We start with a helical minibinder of 63 residues: MSKYNRIIYVILRMFENGDLSFKKELESLSDSELYEVAKYLEENGYEGKEIILEYIEEILERR

Its target is a bacterial cyclophilin-like domain-containing protein: MSAACPAAAAEKLTITVTVAGKSFTIVLDDSVTTRALTARLPLELRMSDLNGNEKYAALGAPLPTRSERPGQIRAGDFMLFGDDCLVLFYETFPSAYSYTHLGRADDPEGLSQALGDGDVTVLFERKR

Here is the predicted structure of the unmutated complex.
């Protein structure tokens, strides 16, 4: 009798992000916040560019928060500022501000290229 | 929709990035919007808030 070895470190909660017809995966934290977010998917958001570092959009309805100061933002980080401002980061930089961490893109460079300059429409979907 | 989370985020990130455009963003706001941004900053401990609050006060004084 063999007990199945848990693959907890490899188990993922994921969503699909589609930008300009290309699909990417964000690996989500498992939290009250990300469960609340996934319950609202699909979401199609017009995201604005900020500083050449990030795209952001307001959800219009709050999510639960657990804000922490990361110290450093990494390209591919997916975060919540305040209780409804979603942020997709595509550059790495230090920051003194606090966010609720939602997850991280598994292909940050590819996602950064697809996000492009300026405003962009991003579709967030539950994975199959 | 919470308009203030979005605009406060823009102001803070521009300020943190050294982008003086945060001043233009503040100048585009109405007096009531400026008061709401100031209130939010006073209630939350954001780094650099004192500089931003001082600029809000300058805008309001010259209107």
């Amino acid at each position: 009798m063999s007990a199945a070895c848990p693959a907890a470190a490899a188990e993922k909660l994921t969503i699909t992000v589609t930008v300009a017809g290309k699909s990417f995966t964000i690996v989500l934290d498992d939290s009250v916040t990300t469960r609340a977010l996934t319950a609202r998917l699909p979401l199609e958001l017009r995201m604005s560019d900020l500083n050449g570092n990030e795209k952001y959009a307001a959800l219009g309805a709050p999510l639960p928060t657990r804000s922490e100061r990361p110290g450093q933002i990494r390209a591919g980080d997916f975060m919540l500022f305040g209780d409804d401002c979603l942020v997709l980061f595509y550059e790495t930089f230090p920051s003194a501000y606090s966010y609720t961490h939602l997850g991280r893109a598994d292909d940050p460079e590819g996602l950064s290229q697809a996000l492009g300059d300026g405003d962009v429409t991003v579709l967030f979907e539950r994975k199959r | 929709m919470s308009k203030y989370n979005r605009i406060i985020y823009v102001i803070l990130r521009m300020f943190e990035n050294g982008d003086l455009s945060f001043k233009k963003e503040l100048e585009s706001l109405s007096d009531s919007e400026l008061y709401e941004v100031a209130k939010y900053l006073e209630e939350n401990g954001y780094e650099g808030k004192e500089i931003i609050l001082e600029y809000i006060e300058e805008i309001l004084e010259r209107r």

The binder lays its first helix across the target's strands and neighbouring loops. Binder Tyr9 and Arg13 meet target Glu54 amid hydrophobic side chains, while binder Asn5 and Glu16 hydrogen-bond to loops on either side. Every structure and binding effect here is a computed estimate that experiments would have to confirm.

Binder Asn17, in the first helix, rests against target Asn51. What does Asn17Asp do to predicted affinity? Nothing meaningful. Aspartate is similar in size and keeps the contact, so a negative charge seems tolerated here. The starting design remains the running best.

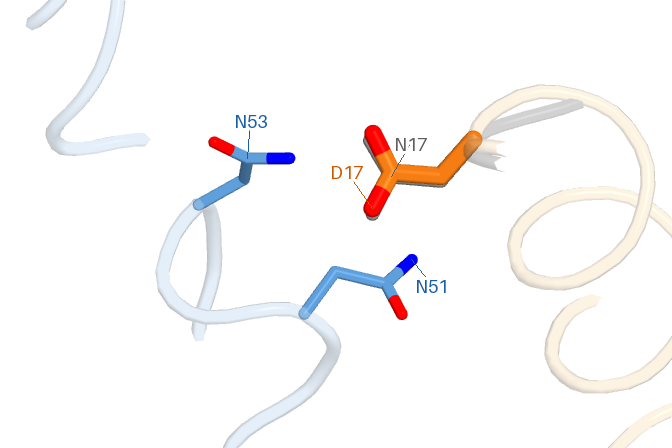
Asn17Asp beside target Asn51 and Asn53, with the old side chain gray, the new one orange and target residues blue. Here and below, any dashes link polar atoms that lie close in one sampled model; the text follows the consensus of the predictions, so the two can differ.

Binder loop residues Met1 and Glu47 have no lasting target contact. Does Met1Phe + Asn17Leu + Glu47Arg tend to improve or spoil binding? It is predicted to spoil it. Phe1 grazes target Asp83, Arg47 brushes Ala96 and Tyr97, and Leu17 stays against Asn51. Binder Arg13 loses a backbone hydrogen bond to Asn51, which these glancing contacts may not repay.

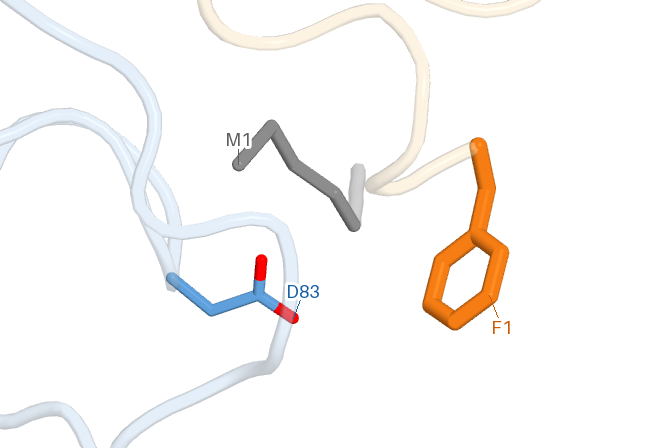
Met1Phe near target Asp83, with the old binder laid onto the new pose.

Binder Val10 lies against target Leu50 and Tyr56, while its neighbour Ile11 makes no steady contact. Is Val10Arg + Ile11Ala + Asn17Met enhancing, neutral or detrimental for computed affinity? Detrimental. Arg10 keeps both contacts and hydrogen-bonds to Tyr56, and Met17 meets Asn51, but Arg13's backbone bond goes again. Shortening Ile11 might also loosen the binder's own packing.

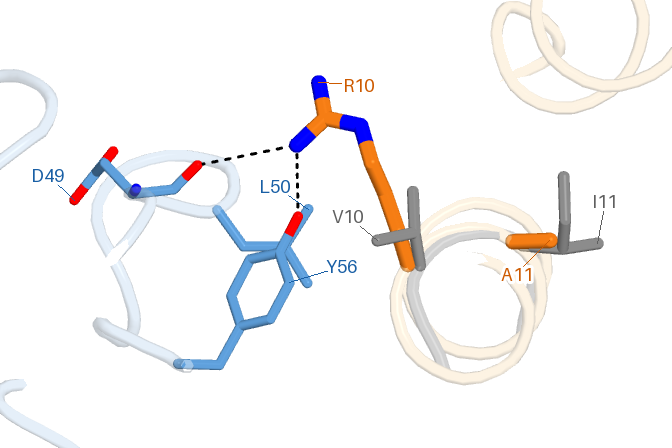
Val10Arg and Ile11Ala with target Asp49, Leu50 and Tyr56.

In mid-helix, binder Ile8 touches target Phe81. Tyr9 nestles among target Leu50, Phe81, Cys85 and Val87 and hydrogen-bonds to Glu54 and Tyr99, while Arg13 forms a salt bridge with Glu54. What happens to affinity with Ile8Met + Tyr9Arg + Arg13Asp? The prediction falls sharply, and the binder cannot be placed reliably. Plausibly, a charge suits the tyrosine's pocket poorly and aspartate repels Glu54.

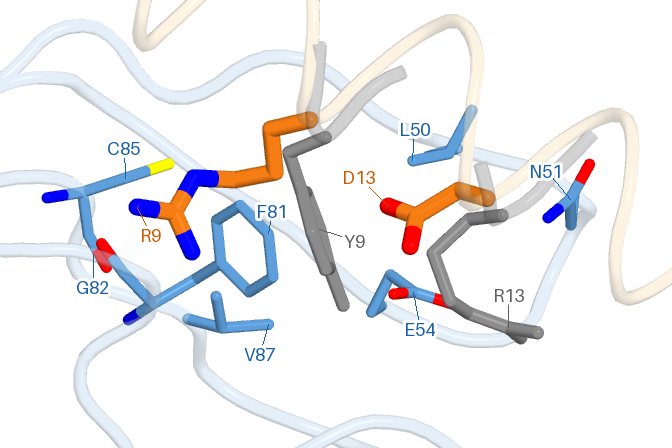
Tyr9Arg and Arg13Asp laid onto the earlier pose, near target Leu50, Glu54, Phe81 and Val87.

Would Tyr9Val + Arg13Lys + Asn17Tyr, facing that same pocket, Glu54 and Asn51, help or harm binding? It is predicted to harm it badly, again leaving no trustworthy placement. Lysine preserves the positive charge, so charge alone appears insufficient. Valine probably cannot fill the ring's space, and it has no hydroxyl to offer.

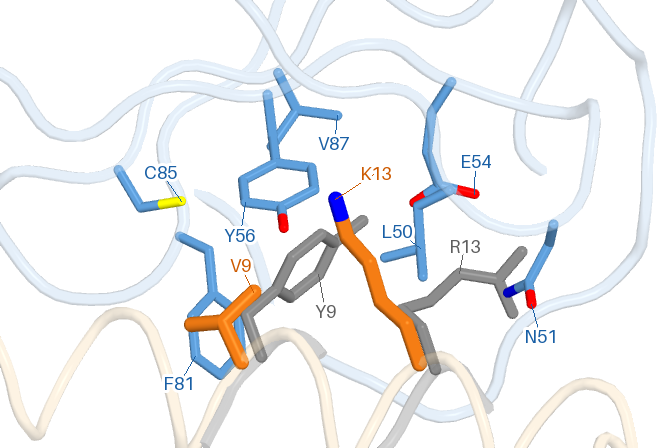
Tyr9Val and Arg13Lys laid onto the earlier pose, near target Leu50, Glu54, Tyr56 and Phe81.

Return to the valine against target Leu50 and Tyr56. How would you classify Val10Arg alone? Enhancing, by prediction, and it becomes the running best. Arg10 only skims those residues, binder Met14 leaves Leu50, and binder Arg6 gains a hydrogen bond to target Ser48. These contacts do not clearly explain the gain, but the earlier setback with Arg10 now seems due to its companions.

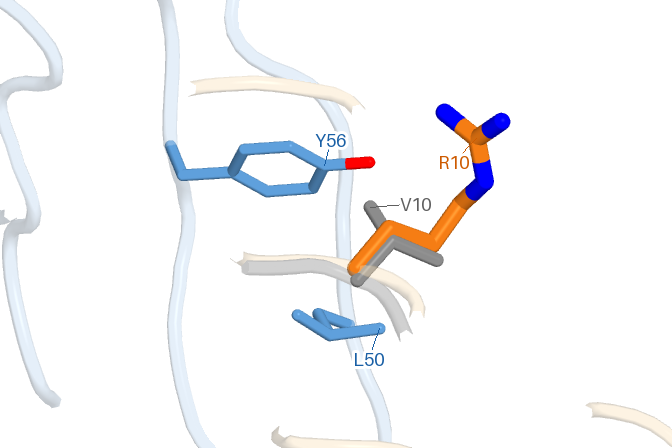
Val10Arg beside target Leu50 and Tyr56.

Near the helix's start, binder Asn5 hydrogen-bonds to target Asp83 and Asp84. What does Asn5Pro do to modelled affinity? It lowers it greatly. Proline touches Asp84 and binder Glu47 reaches target Ala96, but both hydrogen bonds vanish. Proline has no donor for this acidic loop, which is the likely problem.

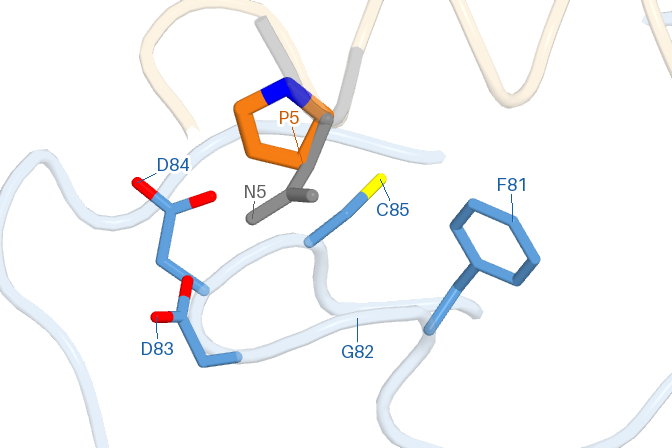
Asn5Pro beside the target stretch from Phe81 to Cys85.

Binder Arg6 bonds to target Ser48 and leans on Tyr56, whereas Glu25, in the second helix, is off the interface. Does Arg6Val + Asn17Met + Glu25Phe improve or spoil predicted binding? It spoils it. Val6 fits against target Tyr56, Ala58 and Cys85, and Met17 against Asn51. The Ser48 bond and Arg13's backbone bond are lost, which may contribute, though no single mutation can be blamed.

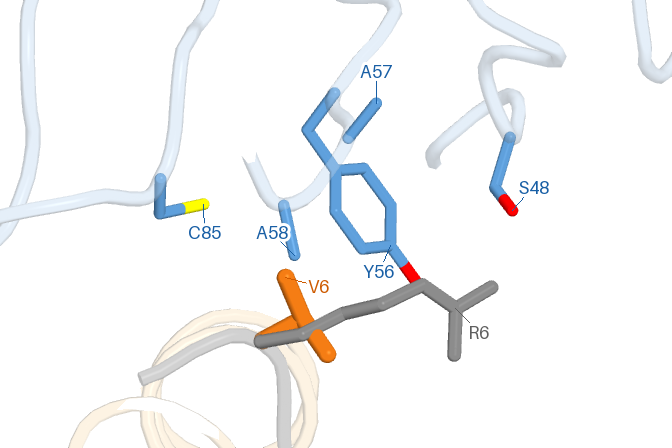
Arg6Val among target Ser48, Tyr56, Ala58 and Cys85.

Consider just that arginine beside Ser48 and Tyr56. Is Arg6Leu enhancing, neutral or detrimental? Detrimental to computed affinity. Leucine also reaches Tyr56, Ala58 and Cys85, but here the wider hydrophobic contact apparently fails to make up for the arginine.

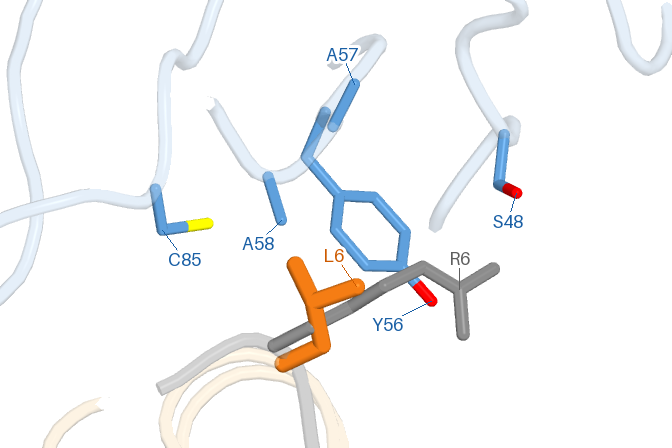
Arg6Leu among target Ser48, Tyr56, Ala58 and Cys85.

In the running best, Tyr40 of the third helix touches target Phe81. What does Arg6Val + Asn17Met + Tyr40Met do to predicted affinity? It raises it, and all three mutations are carried forward. Val6 and Met17 sit as they did before, while Met40 has no steady target contact. Binder Tyr46 moves from target Tyr97 to Phe81, Met14 regains Leu50, and Glu47 meets Ala96, although Arg13 gives up Tyr97 and its backbone bond to Asn51. Val6 and Met17 fare worse alongside Glu25Phe, so replacing Tyr40 may let this combination settle differently.

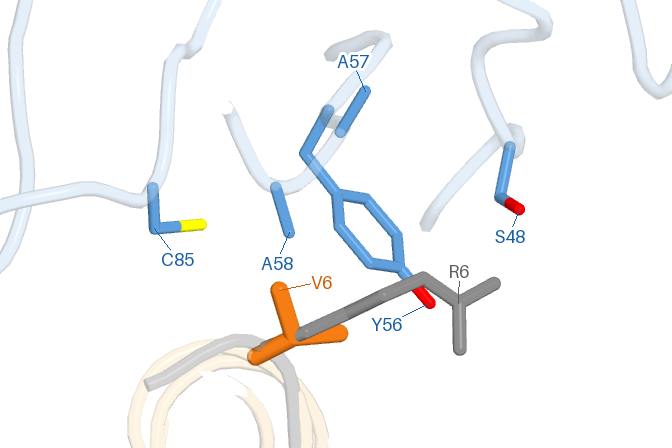
Arg6Val with target Ser48, Tyr56, Ala57, Ala58 and Cys85.

Binder Lys3, in a loop, lacks a steady contact, as does Glu25, while Ile8 rests on target Phe81. Does Lys3Ser + Ile8Lys + Glu25Phe strengthen or weaken binding? It is expected to weaken it. Ser3 grazes target Ala58 and Asp84, and binder Met14 and Glu47 lose contacts. Lys8 still meets Phe81, but probably brings a charge where a nonpolar group fits better.

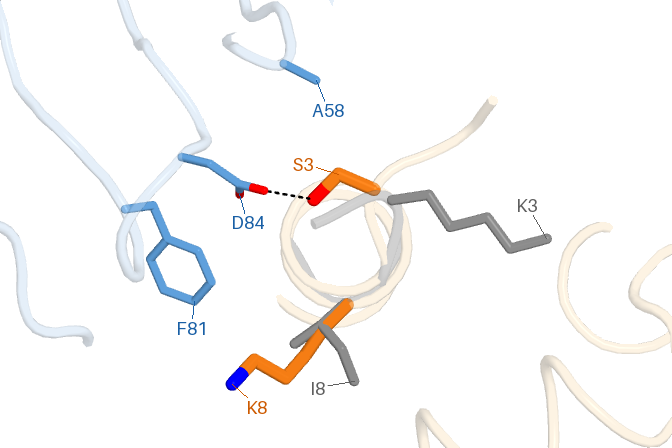
Ile8Lys and Lys3Ser with target Ala58, Phe81 and Asp84.

Binder Phe15 only brushes target Tyr97. Where would you place Phe15Met: helpful, neutral or harmful? Harmful to predicted affinity. Methionine brushes Tyr97 too, but binder Ile8 comes away from Phe81. The ring may therefore support the helix's position indirectly.

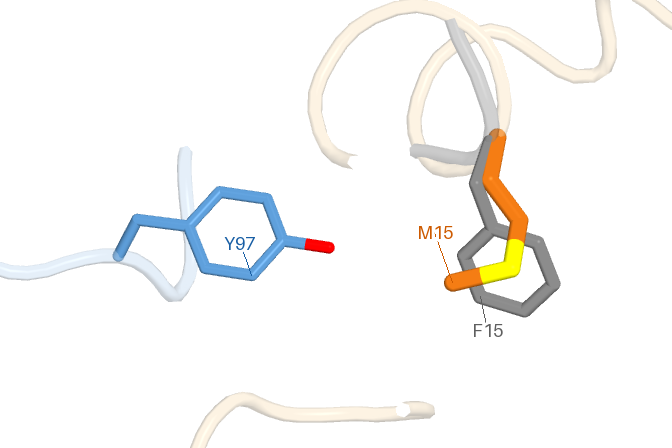
Phe15Met beside target Tyr97.

Binder Asn5 still bonds to the target's acidic loop, and Ser21 and Glu25 lie off the interface in the second helix. What does Asn5Pro + Ser21Gln + Glu25Phe do to computed affinity? It lowers it. Neither Gln21 nor Phe25 engages the target, and Pro5 again touches Asp84 without hydrogen bonds, the likeliest cost.

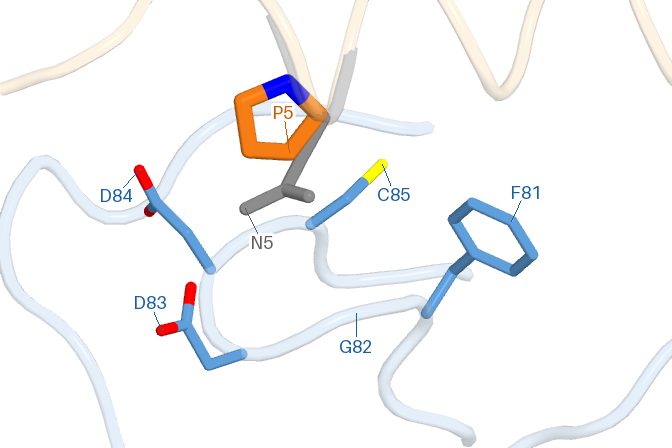
Asn5Pro near target Gly82, Asp83 and Asp84.

Binder Met14 sits against target Leu50, while Lys3 and Glu25 remain without target partners. Does Lys3Ser + Met14Leu + Glu25Phe tend to improve or spoil binding? It is predicted to improve it, and this candidate becomes the running best. Ser3 hydrogen-bonds to target Asp84, Leu14 keeps the Leu50 contact, and Phe25 stays off the interface. An added donor and a less flexible hydrophobic side chain could both help, but their shares cannot be separated.

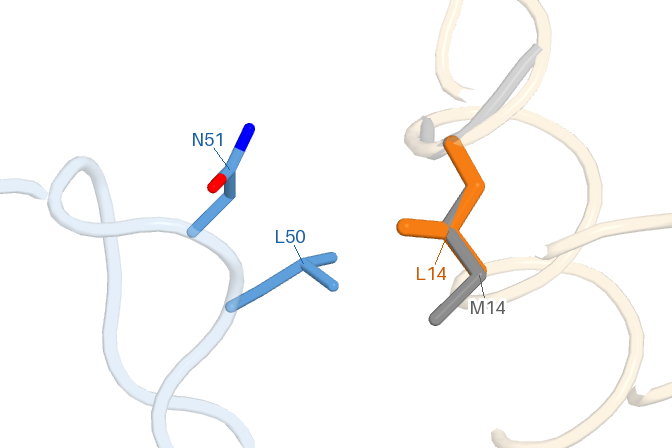
Met14Leu beside target Leu50 and Asn51.

Look again at binder Ile8 on target Phe81. Is Ile8Lys by itself enhancing, neutral or detrimental? Strongly detrimental to modelled affinity. Lys8 keeps that contact and Arg13 regains target Tyr97, but binder Tyr46 leaves Phe81, and Glu47 loses its packing and backbone bond with Tyr97. A charge beside the aromatic ring seems to unsettle the surrounding interface.

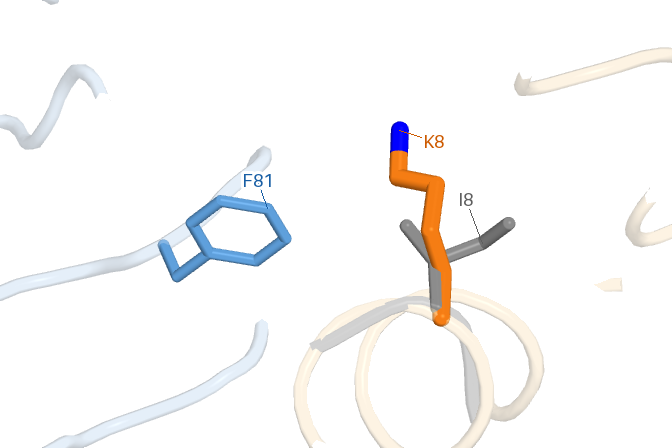
Ile8Lys against target Phe81.

Binder Leu12 shares Phe81 with Ile8 and also contacts target Tyr97. Binder Glu16 touches Tyr97 and hydrogen-bonds to Ser95 and the backbone of Ala96. What does Ile8Tyr + Leu12Phe + Glu16Asn do to predicted affinity? It lowers it steeply. Phe12 preserves leucine's contacts, but Tyr8 scarcely reaches Phe81, and Asn16 bonds to Tyr97 instead of Ser95 and Ala96. Binder Tyr46 and Glu47 lose contacts too. The larger rings may fit poorly, and asparagine is probably too short to stand in for glutamate.

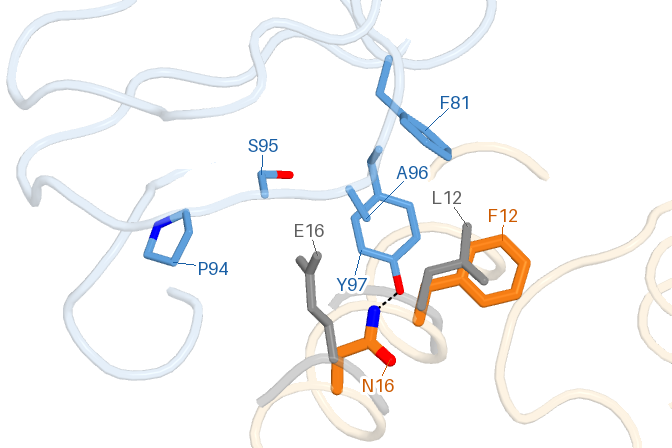
Glu16Asn and Leu12Phe with target Phe81, Ser95, Ala96 and Tyr97.

The best design overall carries Lys3Ser + Arg6Val + Val10Arg + Met14Leu + Asn17Met + Glu25Phe + Tyr40Met. Its interface is modelled with confidence, and it is predicted to bind far better than the starting design.

Its sequence is: MSSYNVIIYRILRLFEMGDLSFKKFLESLSDSELYEVAKMLEENGYEGKEIILEYIEEILERR

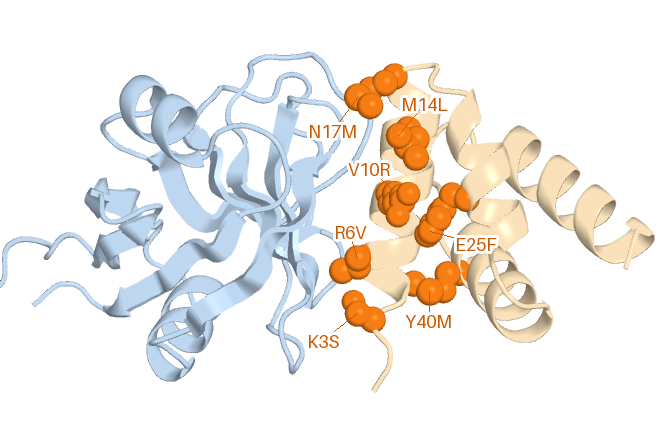
The whole final complex, with the target pale blue, the binder pale orange and side chains that differ from the start as orange spheres.

So what does this target want? The predictions favor a helix that sets Tyr9 in the target's hydrophobic pocket, bonded to Glu54 and Tyr99, and pairs Arg13 with Glu54. They favor aliphatic side chains at binder positions 8, 12 and 14, against target Phe81, Tyr97 and Leu50. Polar groups hold the ends: binder Ser3 and Asn5 donate hydrogen bonds to the loop bearing Asp83 and Asp84, and Glu16 reaches Ser95 and Ala96. Of these positions, only 5 and 8 are tested singly, so the rest of the picture rests on contacts and combined mutations.

Around that core, binder Tyr46 and Glu47 add contacts with target Phe81, Ala96 and Tyr97. Arginine is favored over valine at binder position 10 despite little direct contact, position 17 tolerates some variety, and Val6 appears in a gain only together with Met17 and Met40. The predictions argue against proline at 5, leucine alone at 6, lysine at 8, methionine at 15, and combinations that give up Tyr9, Arg13 or Glu16.